Reading a Binder Interface on a Vibrio Cache Domain, Change by Change

The surface covered here is a mixed one: greasy side chains on neighboring strands, a tryptophan in a loop beside them, a helix at one edge, and a few polar or charged groups around the rim. It belongs to the Cache 3/Cache 2 fusion domain-containing protein from Vibrio, and the binder is a minibinder of 86 residues. All structures and outcomes below are computed predictions; none has been measured in a laboratory.

Target sequence: KAGQPYYAQIKLYGERYITYYAPIKDATGKVAGLSFIGLPVDQATQTLFDTLEEIKWGDTGYTIIVDNDENNLGKYLLHPAKSGSDSSILEVADYNGHKPFGQIFEQSSGLIRYPFEYQGNVGEKYLVYTEVPGWNWKLLGGTFIKEVTKGSDTLLTLIA

Starting binder sequence: MKITVIHPILQDLILDLVALFPQENIKSITINLRNLKTGKEESLTIDLSDGEYSYEEIQEKLKEFKAEFEANADDDDEVEIELEIR

Computed backbone of the complex, before any changes:
Amino acid sequence: KAGQPYYAQIKLYGERYITYYAPIKDATGKVAGLSFIGLPVDQATQTLFDTLEEIKWGDTGYTIIVDNDENNLGKYLLHPAKSGSDSSILEVADYNGHKPFGQIFEQSSGLIRYPFEYQGNVGEKYLVYTEVPGWNWKLLGGTFIKEVTKGSDTLLTLIA
Amino acid sequence: MKITVIHPILQDLILDLVALFPQENIKSITINLRNLKTGKEESLTIDLSDGEYSYEEIQEKLKEFKAEFEANADDDDEVEIELEIR
């Protein structure tokens, strides 16, 4: 739409292309997109995935993308260890053996809390998620709550 | 926790995600904006200890602050956001 940057997908010969549409540039009266137009989704996806991998969620957290298509539900598209594997987030068990991640696919956005073990310690891990418009993905991020609140707990608590 | 995002497509998605963190466990969300070309910086802190905000209210505050900063930038300027959750 005019007035704000946005991205959209177009379909050409069975392939989807991502566009980064700048509202000042309109290609001949149609929303065909210009910025990244002409890039297959795989190439545009790699650029975005490279950028997402640079985002740090606290000390140990990272960004995850999973497929929201019912034929590939929960398959990792972006994960530091599991990208492109046959693994699905739906099969991941928390510390107590429960599999809490199905709820990711029952609503557009939300939060999952679950116990998780890291380096011999069990902590509560928070994972926030939202859908990615136009790509049928879920984008997730998060880390252990102690990493999220680290600054609040350390310095100000000691002063008080 | 700090999160830094430069890629413009990802910025709004990351703001949506940050607004979802549970308010009972955090004290504040701070968004710092920097224009990488001009060096101009602005900051907003949402104090979550004063009252309960809805997800939509936090989302709106963050996105409106970013939009106002961007309205004062040239179209090809690169804006970095840094989010601090405490």

In the starting model, the binder's first strand, first helix and the loops beside them do most of the work. M1 and I3 lie against the target's W57. L17, in the helix, reaches W57, V128, Y129, T130 and L139, while L20 covers S109, G110 and V128. In the loop after the helix, F21 meets W57, V128 and V148, P22 meets L111 and Y126, E24 forms a salt bridge with R113, and N25 hydrogen-bonds to Y126. The starting design is the first running best.

What happens when P22I and S49E are made together? Both binder residues sit in loops. P22 rests on the target's L111 and Y126; S49 has no steady target contact.

Result: The variant scores far below the running best, which stays unchanged. The model gives no dependable placement, so there are no new contacts to read. Isoleucine is greasy too, so lost greasiness is a poor explanation; losing proline's rigidity may matter more, though S49E is not ruled out.

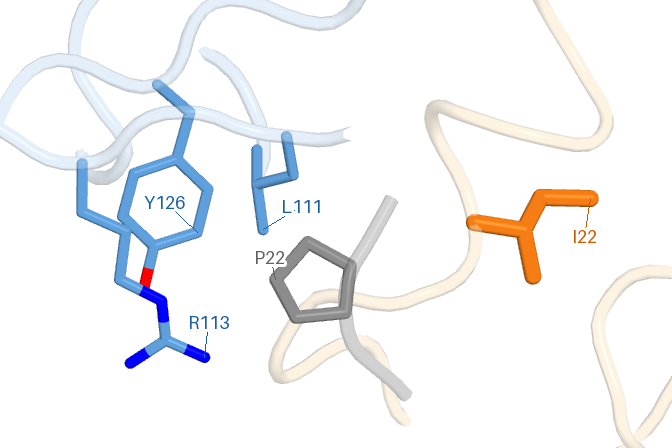
Close-up of P22I, with the old side chain gray, the new one orange and the target's L111, R113 and Y126 blue; the variant is laid onto the earlier design's pose. Dashes in these pictures mark polar contacts in a single prediction; the discussion ignores those that don't recur across predictions.

Can the first strand and the same loop take more polar residues, through M1E and P22N? M1 packs against the target's W57, G58 and V148, and its backbone hydrogen-bonds to the backbone of V148. P22 still covers L111 and Y126.

Result: Far below the running best again, so neither change is kept. No reliable pose emerges. A negative charge probably suits the greasy W57 and V148 poorly, but the two changes cannot be separated.

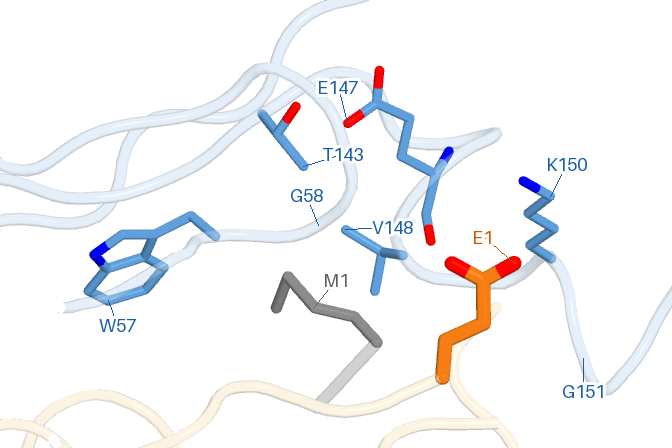
Close-up of M1E, laid onto the earlier design's pose, with the target's W57, G58, T143, E147, V148, K150 and G151 drawn.

How does the first helix respond to L13F with L20N? L13 touches the target's L139, and L20 packs on S109, G110 and V128.

Result: This variant scores above the running best and replaces it, carrying F13 and N20 forward. F13 now meets V132, and N20 keeps G110 and V128. The whole pose shifts: I9 gains L48, D16 gains T130, and the M1 backbone hydrogen bond is lost. With so much moving, the contacts do not show which change helps.

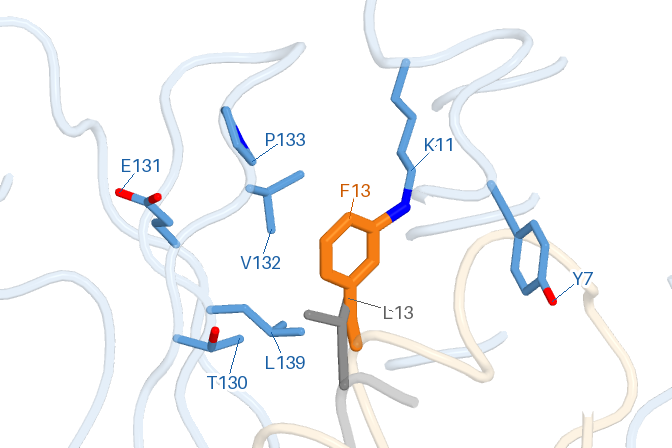
Close-up of L13F, with the target's Y7, K11, T130, E131, V132, P133 and L139 drawn.

Do I9V and F21Y, two modest changes in loops, suit the new pose? I9 packs on the target's L48. F21 sits among W57, V128 and V148.

Result: The score falls far below the running best, and both changes are dropped. The predicted placement is not trustworthy. Tyrosine's added hydroxyl may be unwelcome among such greasy neighbors, but I9V could also contribute.

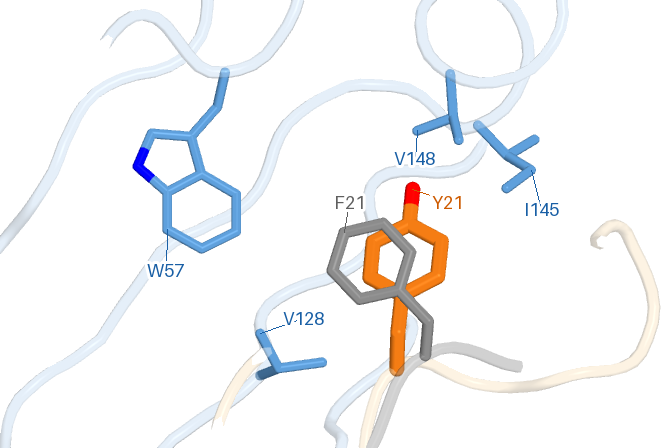
Close-up of F21Y, laid onto the earlier design's pose, with the target's W57, V128, I145 and V148 drawn.

Would an aromatic ring serve at the start of the first strand, as in M1F? Here M1 lies against the target's W57, G58 and V148.

Result: The variant scores below the running best, so M1 remains. F1 reaches the same three residues, yet I85 on strand 4 loses its contact with V148. The stiffer, bulkier ring may crowd that neighbor.

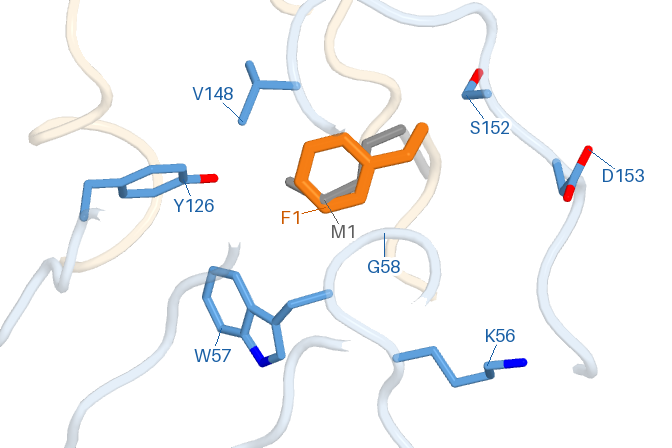
Close-up of M1F, with the target's K56, W57, G58, Y126, V148, S152 and D153 drawn.

What does a positive charge do in the early loop, through I9K alone? I9 packs on the target's L48.

Result: It scores below the running best, and I9 stays. K9 holds no steady contact with the target. A charged side chain is likely a poor partner for greasy L48.

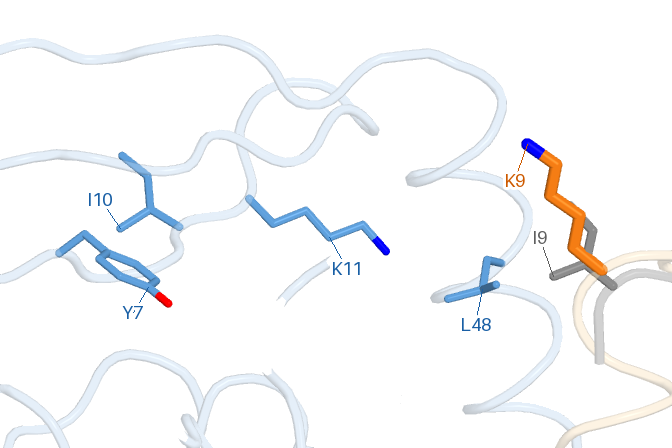
Close-up of I9K, with the target's Y7, I10, K11 and L48 drawn.

Can the helix take a leucine while the following loop takes a longer amide, with N20L and N25Q? N20 packs on the target's G110 and V128, and N25 touches I145.

Result: Far below the running best, this variant is set aside. It has no pose firm enough to interpret. Glutamine's extra length may fit poorly at position 25, but nothing here isolates it from N20L.

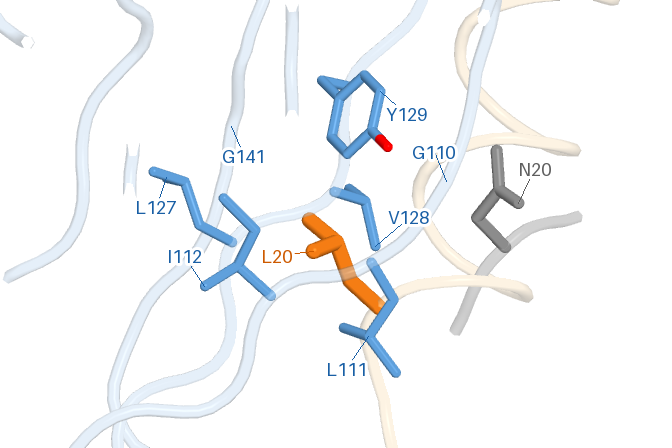
Close-up of N20L, laid onto the earlier design's pose, with the target's G110, L111, I112, L127, V128, Y129 and G141 drawn.

Is L17I, a change between two greasy residues of equal size, a neutral one? L17 sits mid-helix and touches the target's W57, V128, Y129, T130 and L139.

Result: No: it scores far below the running best, and L17 is retained. The model no longer places the binder convincingly. Since greasiness and size hardly change, the different branching of the side chain is the likelier problem.

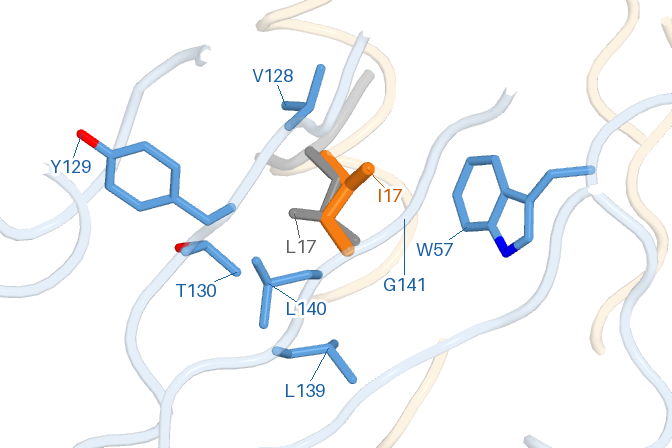
Close-up of L17I, with the target's W57, V128, Y129, T130, L139, L140 and G141 drawn.

Can strand 4 offer a larger aromatic residue through I85Y? I85 packs on the target's V148.

Result: The variant lands far below the running best, so I85 stays. Y85 makes only a marginal contact with V148. The larger, more polar side chain seems to suit this small greasy contact less well.

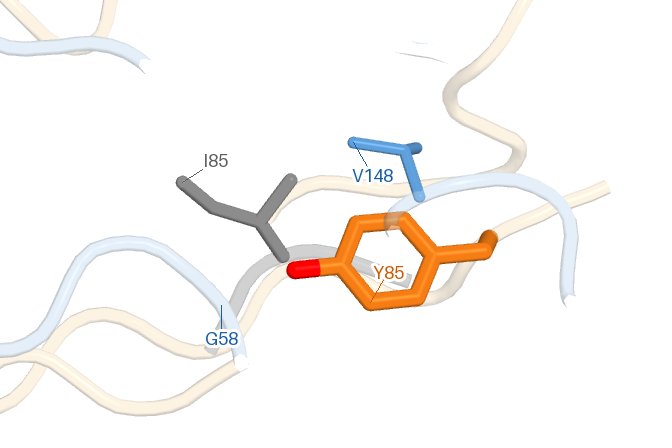
Close-up of I85Y, with the old binder laid onto the new pose and the target's G58 and V148 drawn.

What about E82P, also on strand 4, where E82 has no steady target contact?

Result: The score is far below the running best, and E82 is kept. No convincing pose remains. With no contact to lose, the likelier cause is damage to the binder itself, because proline disrupts strand hydrogen bonding.

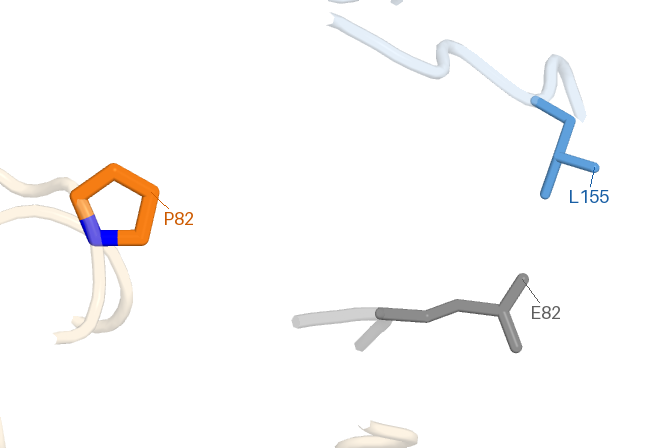
Close-up of E82P, laid onto the earlier design's pose, with the target's L155 drawn.

How does N25D, which exchanges a neutral amide for a negative charge, affect the loop after the helix? N25 packs on the target's I145.

Result: The variant scores above the running best and takes its place, so D25 is carried forward. D25 keeps I145 and adds packing and a hydrogen bond to Y126. Elsewhere, the M1 backbone hydrogen bond to V148 returns and F13 gains L139, while I9 loses L48. A negative charge plausibly suits this area, which also holds the target's positive R113.

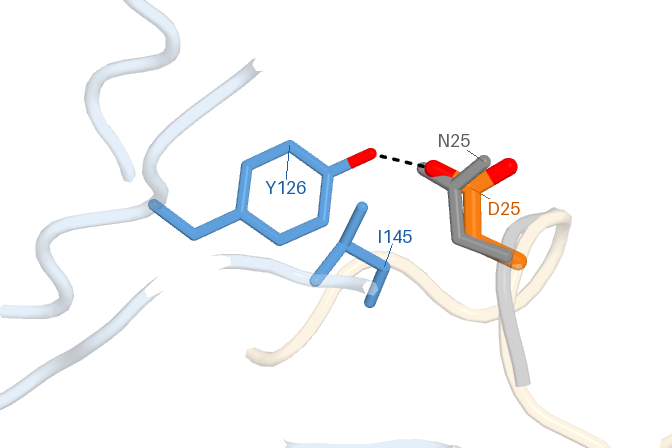
Close-up of N25D, with the target's Y126 and I145 drawn.

Can three changes, I9K, D16E and P22W, work together? I9 now only grazes the target's L48, D16 on the helix touches T130, and P22 covers L111, R113 and Y126.

Result: Far below the running best; all three are dropped. The prediction offers no settled interface. I9K also scores lower when tried alone, so it may contribute, but the shares of D16E and P22W remain unknown.

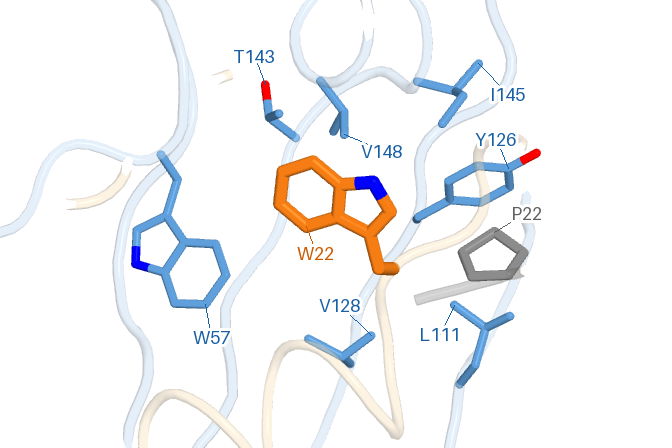
Close-up of P22W, laid onto the earlier design's pose, with the target's W57, L111, Y126, V128, T143, I145 and V148 drawn.

Does the helix accept D16H, paired with D75Q in a distant loop? D16 packs on the target's T130, whereas D75 has no steady target contact.

Result: The pair scores far below the running best, and both aspartates stay. H16 still touches T130, and Q75 still touches nothing steadily. The contacts do not explain the drop.

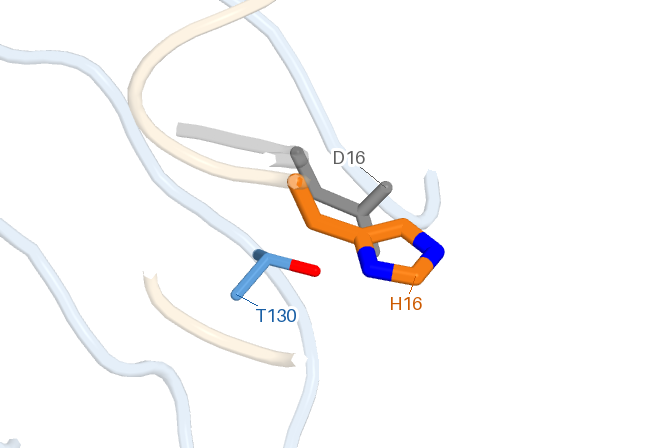
Close-up of D16H, with the target's T130 drawn.

What do V5Y, F13Q and N20L do in combination? V5, on the first strand, barely reaches the target's I55. F13 packs on V132 and L139. N20 packs on S109, G110 and V128, and its side chain hydrogen-bonds to the backbone of Y129.

Result: The variant scores above the running best and becomes the new one, with all three changes kept. Y5 packs on T51, L52 and I55; Q13 moves to T130; L20 keeps its three packing partners without the hydrogen bond. I9 gains W135 and L10 gains V132, while L10 loses T51 and L52, and I14 loses I55. Tyrosine's larger surface probably helps position 5 reach the target, but the gain belongs to the set.

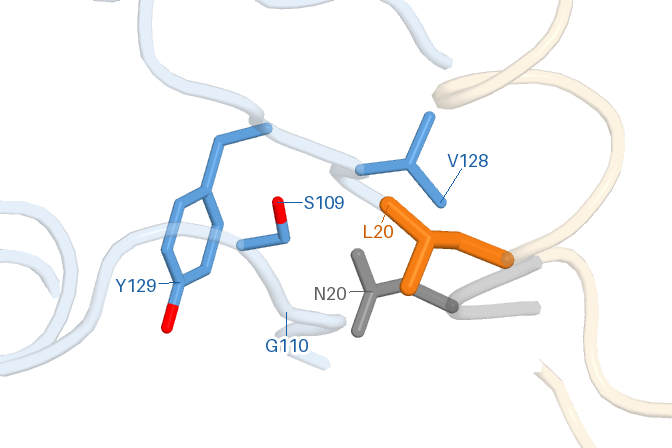
Close-up of N20L, with the target's S109, G110, V128 and Y129 drawn.

Can D12E and D25T be made together? D12, on the helix, has no steady target contact. D25 forms a salt bridge with the target's R113, hydrogen-bonds to Y126, and packs on Y126 and I145.

Result: This variant scores far below the running best, which therefore stands. No dependable pose is found. Threonine has no charge with which to keep the salt bridge, a likely cost, though D12E is untested by itself.

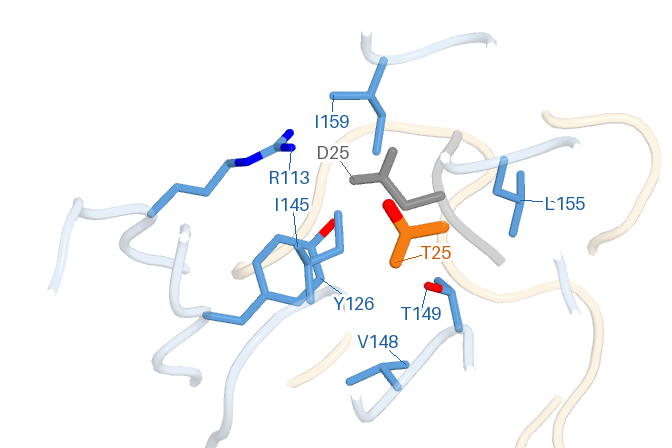
Close-up of D25T, laid onto the earlier design's pose, with the target's R113, Y126, I145, V148, T149, L155 and I159 drawn.

The overall best is the variant with V5Y, F13Q and N20L added to N25D. Relative to the start it differs by V5Y, L13Q and N25D, since position 20 is leucine again. It scores far above the starting design, and its predicted interface is confident.

Final binder sequence: MKITYIHPILQDQILDLVALFPQEDIKSITINLRNLKTGKEESLTIDLSDGEYSYEEIQEKLKEFKAEFEANADDDDEVEIELEIR

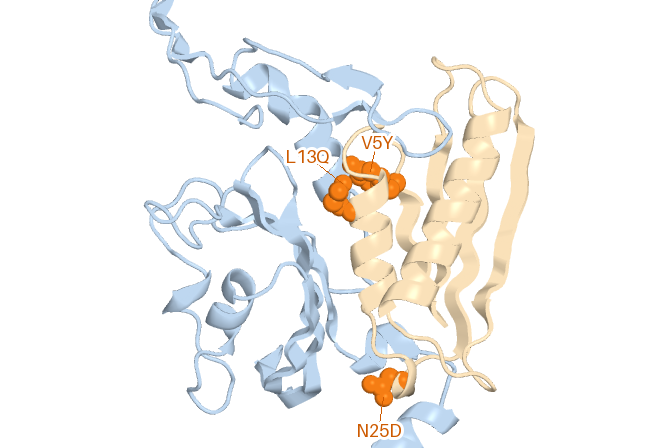
The whole final complex, with the target pale blue, the binder pale orange, and the side chains that differ from the start shown as orange spheres.

What does this target want from a binder? The predictions favor a greasy core facing W57, V128, L139 and V148. Leucine at 17 and isoleucine at 85 each beat the one alternative tried alone, and methionine at 1 beats phenylalanine. F21 fills the same region, though F21Y was tested only in company.

Around that core, position 9 favors a greasy residue over lysine. Position 5 appears to suit a broad tyrosine near T51, L52 and I55, while position 25 favors aspartate near R113 and Y126, beside E24, which also pairs with R113. Proline at 22 outlasts isoleucine, asparagine and tryptophan, but always in mixed variants.

Some positions stay open. Leucine and asparagine both appear at 20 in running bests, and leucine, phenylalanine and glutamine all do at 13, so neither supports a firm rule. Aspartate at 16 is best left alone for now, although its rivals were never tested singly. The predictions advise against charge in the greasy core, proline in strand 4, and the assumption that a similar side chain, or an unchanged contact, means an equal score.